# Minibinder variants against a DUF192 domain-containing protein

The target was a DUF192 domain-containing protein from *Sedimenticola*.

Target sequence: MLALLLVNLLAGCREVDRITVQVNGVDAQVEVAATPDSRQLGLMYRQQLGDDEGLLMIFAEPKEVSLWMLNTPLPLDVGFFDQQGVLRSVLPMQPDGGERLYHSPPGTLYALEMKQGWFERNALQPGASLRLPYAITGE

Starting binder: DDEDEAEIERTAEIAARMFKEMDRQDQREMVEGLAFVVRRGIREGRPEKQILQDIRIYTLLLALLAQ

Co-folded model of the target and the binder:
């Protein structure tokens, strides 16, 4: 126990910080990507995620977003939410080496990337509402 | 090795093709973000092939943006 804690401190921040968000009351534990740097990194090189873990991208302003799966080996679904947090579109994204762009509707402020199947399994369709535990502004 | 270098170049060419279809704001954000991804990969000690691939993509897209 003690030695394990000491190793974690010496190795730096190996743990990933997550917050809990809800989509129509369904919990997701997400990393937050609110900067251009963190949004570009996304889930690149990630080999594993828990079934309810993902990434929430937050943009500085509502816009049309283009995403790709460069170096992203996990199959994902992405939900695009507008400024009011309303789900407008869900797209499957394949680990295709960046050969395809995935486009959001206009007015997108949030993009939630989850393991493929998460939206369907939880019966989450356009019209579902995203709720954050506190206000987070994109940069 | 020669197979790794060929794969890195092919991946970079695919990335460049997709980059050209993006609007200018997305292009700028991608190039800036890739610089961060490269620096973080080096700091975290990611495999050399992954670092070289990211560097190659970054430098190619930076050159395209500068046109």

All structures and binding outcomes were computed predictions, not measurements.

## Mutant 1

The binder received lysine in place of Asp26, which had no stable target contact, and arginine in place of Phe36, which rested against target Asp37. The pair was predicted to leave it binding less tightly. No reliable complex emerged, so contacts could not explain the loss.

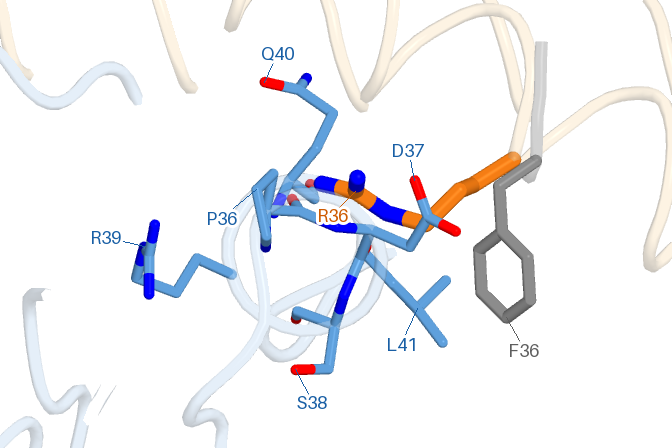
Arginine (orange) in place of binder Phe36 (gray), overlaid on the baseline pose near target Asp37 and Leu41 (blue). Each close-up shows one of several predicted models, with close polar atoms joined by dashes; the description keeps to bonds found in a majority of the models.

## Mutant 2

This mutant had glutamate in place of both Ala15 and Asp26, and tryptophan in place of Arg46. Ala15 had touched target Trp68, and Arg46 target Tyr45. The combination hurt predicted binding. The pose was uncertain, though a carboxylate beside the target's indole ring may have been costly.

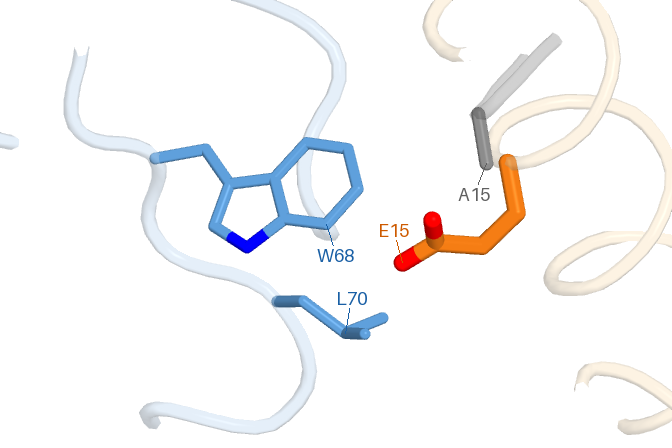
Glutamate in place of binder Ala15, with target Trp68 and Leu70.

## Mutant 3

Asparagine stood in place of Gly33, which grazed target Asp37 and Gln40, and lysine in place of Arg46, which met target Tyr45. The modelled outcome was looser binding than the baseline. No dependable pose resulted; position 33 perhaps lacked room for a side chain.

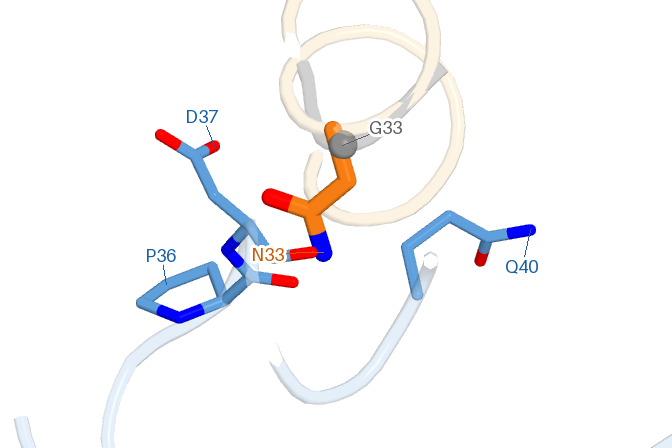
Asparagine in place of binder Gly33, overlaid on the baseline pose near target Asp37 and Gln40.

## Mutant 4

Alanine went in place of Ile14, which lay against target Gly98 and Glu99 from helix 1. With this swap, predicted affinity was preserved. Those contacts disappeared, as did the packing of binder Asp54 against target Tyr45, suggesting that they contributed little. The baseline stayed unchanged.

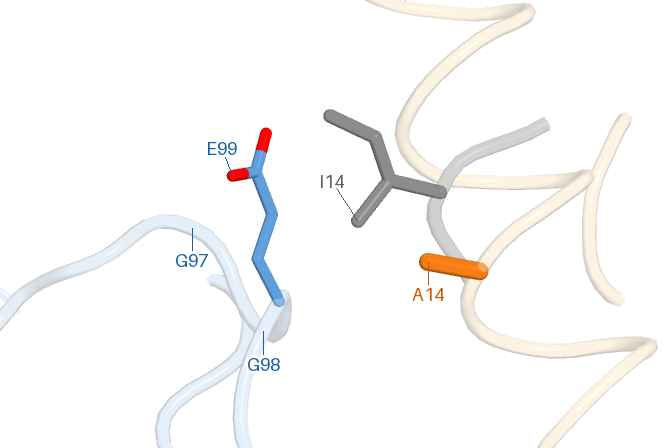
Alanine in place of binder Ile14, with target Gly98 and Glu99.

## Mutant 5

Tyrosine was put in place of both Ala15, beside target Trp68, and Arg46, beside target Tyr45. The mutant showed a loss in computed affinity and could not be placed reliably. As in mutant 2, a larger residue at position 15 may have crowded the target's tryptophan.

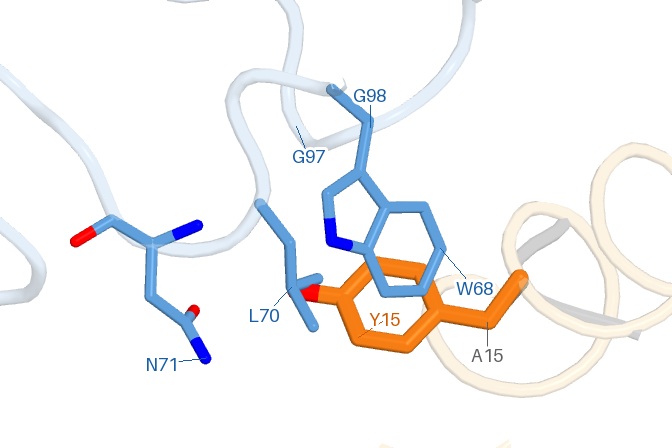
Tyrosine in place of binder Ala15, overlaid on the baseline pose near target Trp68 and Leu70.

## Mutant 6

Phenylalanine went in place of Met22, a loop residue that only brushed target Leu101. The swap was predicted to leave the binder holding far more tightly, and this mutant became the baseline. Phe22 packed against target Ser66, Trp68 and Leu101, while binder Glu29 and Met30 reached target Pro36 and Gln40, respectively. The rigid ring probably covered this largely nonpolar patch better than methionine and helped seat helix 2.

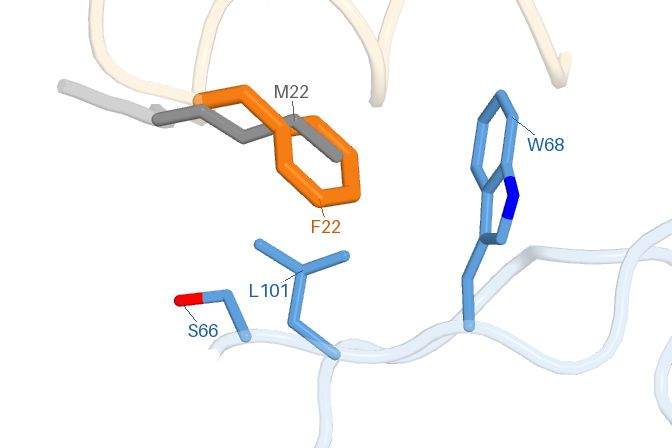
Phenylalanine in place of binder Met22, with target Ser66, Trp68 and Leu101.

## Mutant 7

The swaps were aspartate in place of Glu29, methionine in place of Phe36 and arginine in place of Ile57. The original residues had touched target Pro36, Asp37 and Leu41, and Leu70, respectively. Predicted binding suffered greatly. No trustworthy pose remained, but bringing a charge against the target's nonpolar Leu70 was one plausible cause.

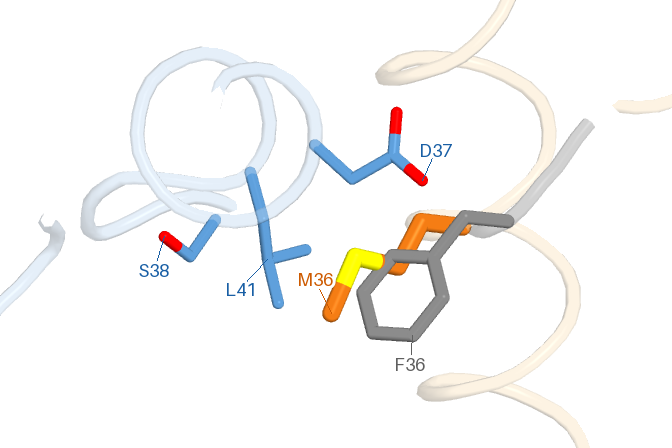
Methionine in place of binder Phe36, with target Asp37 and Leu41.

## Mutant 8

Histidine went in place of Met18, serine in place of Glu32 and valine in place of Arg40. Met18 had contacted target Trp68, Glu99, Arg100 and Leu101; Glu32 had skimmed target Asp37; and Arg40 had leaned on target Leu41. The modelled outcome was tighter binding, and all three swaps entered the baseline.

His18 kept target Trp68 and Leu101 and hydrogen-bonded to the backbone of target Gly98 and Glu99. Ser32 hydrogen-bonded to target Asp37, and Val40 retained target Leu41. Binder Arg17 gained a salt bridge to target Glu99, although Phe22 lost target Trp68, and binder Met30 and Leu34 lost target Gln40. The new hydrogen bonds and reduced repulsion near target Asp37 may have helped, but no swap was tested alone.

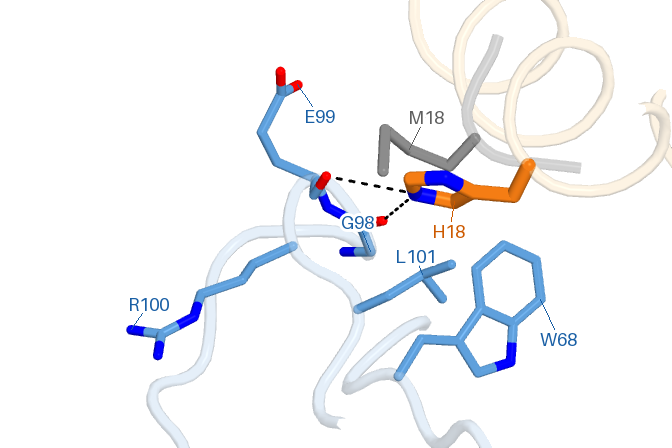
Histidine in place of binder Met18, with target Trp68, Gly98, Glu99 and Leu101.

## Mutant 9

Lysine stood in place of binder Arg39, which scarcely reached target Asp37. Predicted affinity held steady, and the swap was not kept. The lysine made no lasting contact, consistent with a peripheral position.

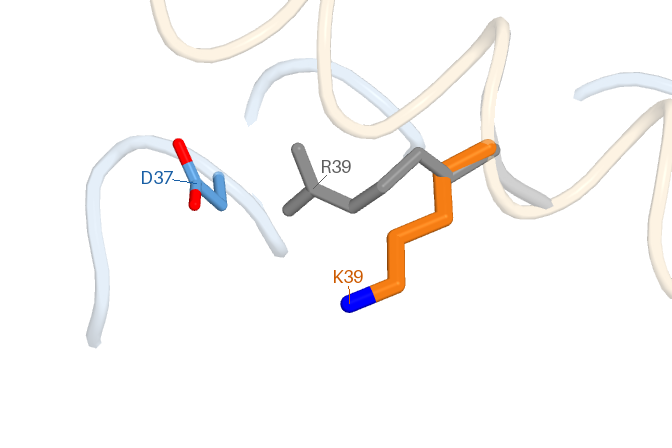
Lysine in place of binder Arg39, with target Asp37.

## Mutant 10

This mutant carried glutamate in place of Arg17, the salt-bridge partner of target Glu99, and arginine in place of Phe22, which covered target Ser66 and Leu101. Computed affinity showed essentially no change, and the baseline stood. Glu17 had no stable contact, and Arg22 only grazed the same target pair. The bridge seemed dispensable, but the contacts did not explain why losing the ring was tolerated.

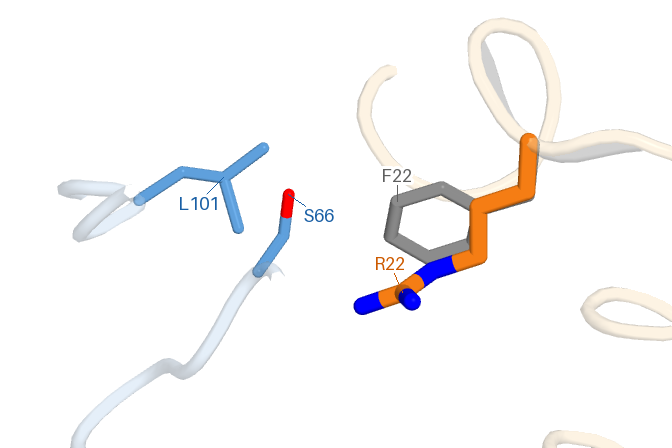
Arginine in place of binder Phe22, with target Ser66 and Leu101.

## Mutant 11

Tryptophan went in place of both His18 and Asp54, and glutamate in place of Asp26. His18 had engaged target Trp68, Leu101 and the Gly98–Glu99 backbone; Asp54 had hydrogen-bonded to target Tyr45 and Asn71; and Asp26 had paired with target Lys63. The swaps were predicted to leave binding far weaker.

Trp18 touched only target Leu101, while Glu26 kept the salt bridge. Trp54 spread across target Met44, Tyr45, Trp68, Leu70 and Asn71, hydrogen-bonding only to the tyrosine. Despite gains elsewhere, binder Met30 and Ile57 lost target Trp68 and Leu70, respectively. The bulky rings probably disrupted a fit that extra contact could not restore.

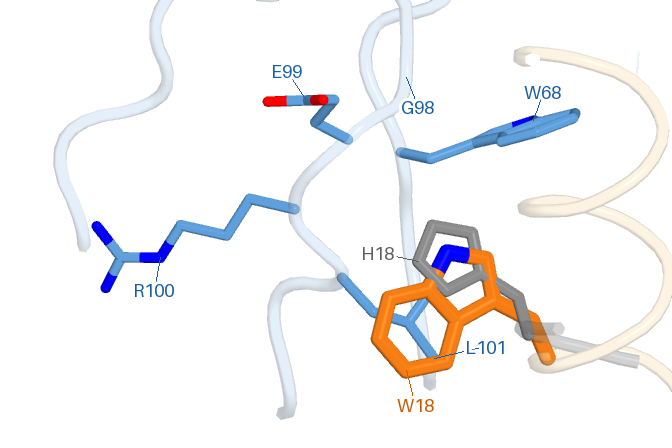
Tryptophan in place of binder His18, with target Trp68, Gly98, Glu99 and Leu101.

## Mutant 12

The swaps were asparagine in place of Arg17, which paired with target Glu99, and alanine in place of Gly41, which had no stable partner. Together they helped predicted binding and joined the baseline. Asn17 made no lasting contact, while Ala41 met target Tyr45. The added methyl may have filled a gap and steadied helix 2, though its effect was not isolated.

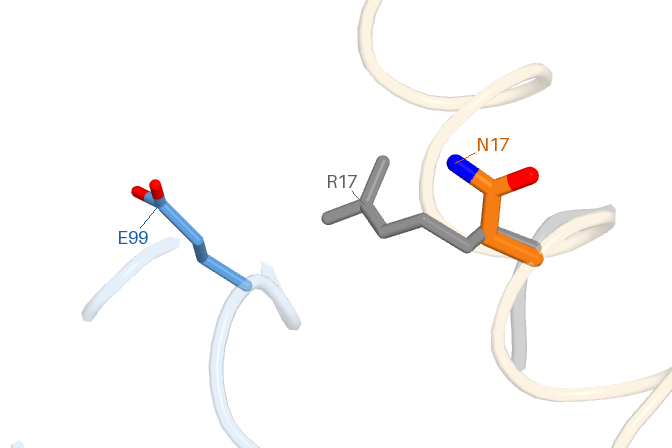
Asparagine in place of binder Arg17, with target Glu99.

## Mutant 13

Glutamate went in place of Phe22, which lay against target Ser66 and Leu101. The modelled outcome was far looser binding, with no credible pose. Because arginine had been tolerated here in mutant 10, the likely problem was a shorter, negatively charged side chain beside the target's leucine.

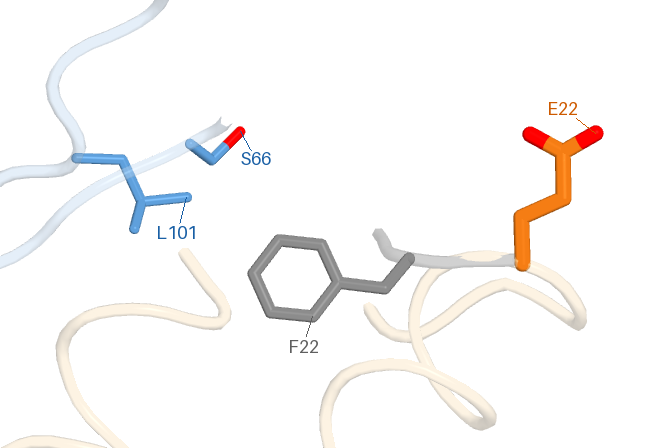
Glutamate in place of binder Phe22, overlaid on the baseline pose near target Ser66 and Leu101.

## Mutant 14

Leucine stood in place of both Val40, which touched target Leu41, and Glu44, which packed and formed a salt bridge with target Arg14. With these swaps, predicted affinity fell. Leu40 kept its contact, but Leu44 only brushed target Arg14 and Tyr45, and binder Val37 lost target Gln40. The missing charge pair was a likely contributor.

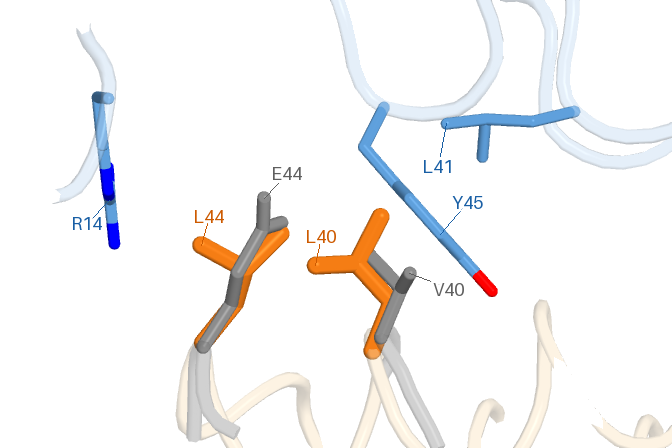
Leucine in place of binder Val40 and Glu44, with target Arg14, Leu41 and Tyr45.

## Mutant 15

Isoleucine went in place of Thr11, which lightly touched target Leu70 and Gly97. The mutant showed about the same computed affinity and was not retained. Ile11 remained equally marginal, probably too distant for added hydrophobicity to matter.

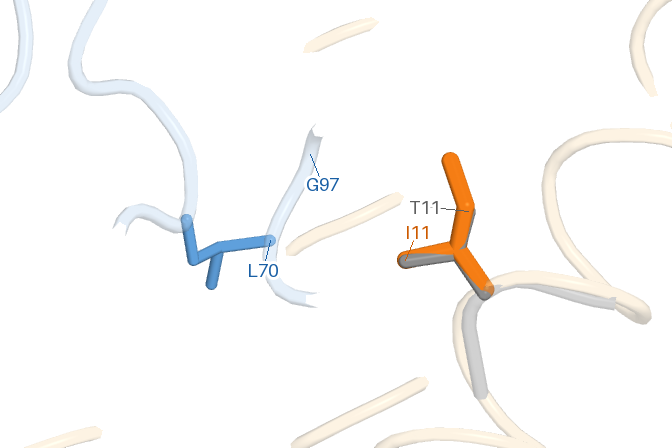
Isoleucine in place of binder Thr11, with target Leu70 and Gly97.

## Mutant 16

Aspartate was put in place of His18, which held target Trp68, Leu101 and the Gly98–Glu99 backbone, and lysine in place of Leu34, which skimmed target Gln40 and Trp68. The pair was predicted to leave binding much looser. Asp18 kept the packing but not the backbone hydrogen bonds, and Lys34 grazed target Met44, Leu70 and Asn71. Although other contacts formed, binder Ser32 and Gln53 lost their bonds to target Asp37 and Asn71. Lost hydrogen bonds and charges near nonpolar surfaces may both have mattered.

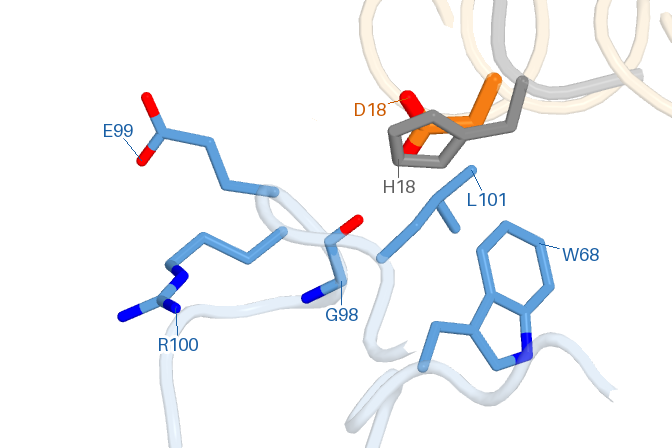
Aspartate in place of binder His18, with target Trp68, Gly98, Glu99 and Leu101.

## Mutant 17

The swap was leucine in place of Arg46, a loop residue resting on target Tyr45. It made no appreciable difference to predicted binding, and the baseline stood. Leu46 kept that contact, and binder Gln50 gained a hydrogen bond to target Asn71. Packing here apparently did not require a positive charge.

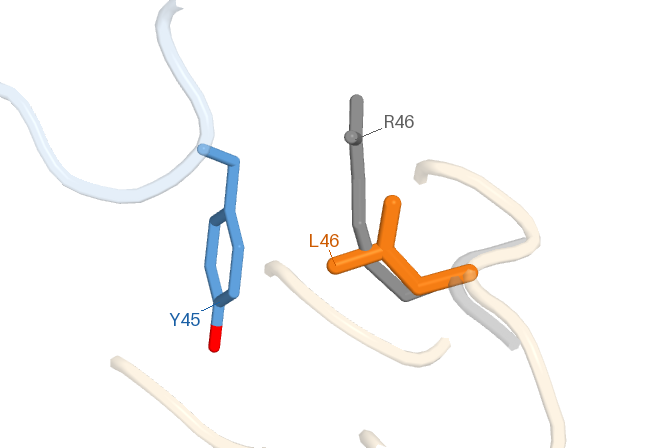
Leucine in place of binder Arg46, with target Tyr45.

## Mutant 18

Isoleucine went in place of Phe36, arginine in place of Glu44 and tyrosine in place of Asp54. Phe36 had covered target Asp37 and Leu41, Glu44 had paired with target Arg14, and Asp54 had hydrogen-bonded to target Tyr45 and Asn71. The modelled outcome was far weaker binding, without a reliable pose. Repulsion from target Arg14 and excess bulk at binder position 54 were plausible causes.

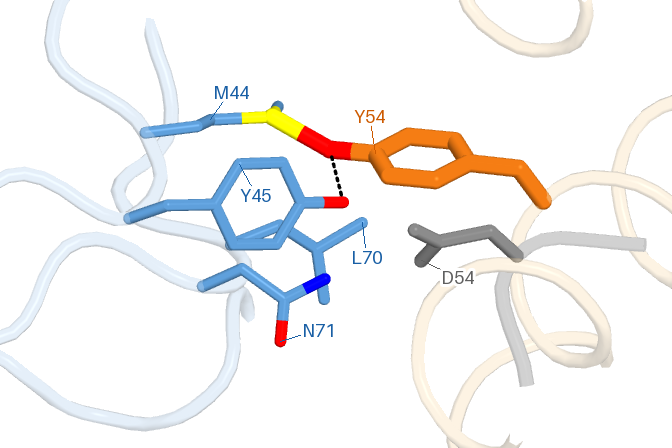
Tyrosine in place of binder Asp54, with target Met44, Tyr45, Leu70 and Asn71.

## Final design and target preferences

Mutant 12 was the best design, with far stronger predicted binding than the start. It carried Asn17, His18, Phe22, Ser32, Val40 and Ala41.

Final binder: DDEDEAEIERTAEIAANHFKEFDRQDQREMVSGLAFVVRVAIREGRPEKQILQDIRIYTLLLALLAQ

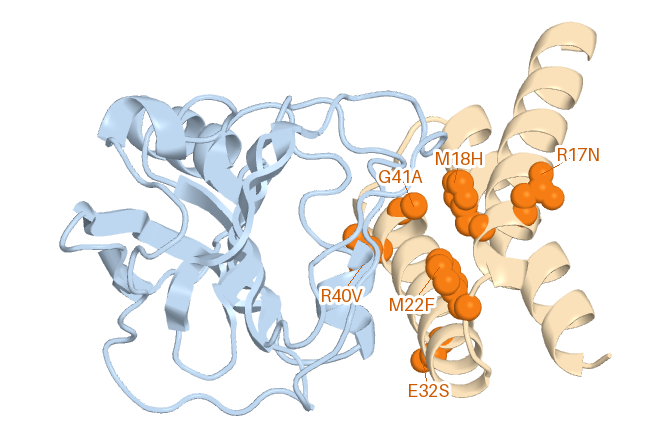
The final complex, with the target pale blue, the binder pale orange and side chains differing from the start as orange spheres.

Around target Trp68 and Leu101, the predictions favored a binder with phenylalanine at position 22, a small residue at 15, and histidine at 18, which combined packing with backbone hydrogen bonds. Along helix 2, they favored serine at 32 facing target Asp37, nonpolar residues at 36, 37, 40 and 41 over target Leu41, Met44 and Tyr45, and acids at 26, 29 and 44 opposite target Lys63, Arg39 and Arg14. On helix 3, they favored compact Asp54 bonding to target Tyr45 and Asn71, and nonpolar Ile57 against target Leu70.

Binder positions 11, 14, 17 and 39 tolerated the swaps tried, and 46 accepted leucine. The predictions most clearly disfavored glutamate at 22. Less certainly, because the swaps came in groups, they disfavored larger residues at 15, 33 and 54, tryptophan or aspartate at 18, positive charge at 34 or 57, and removal of binder Phe36 or Glu44.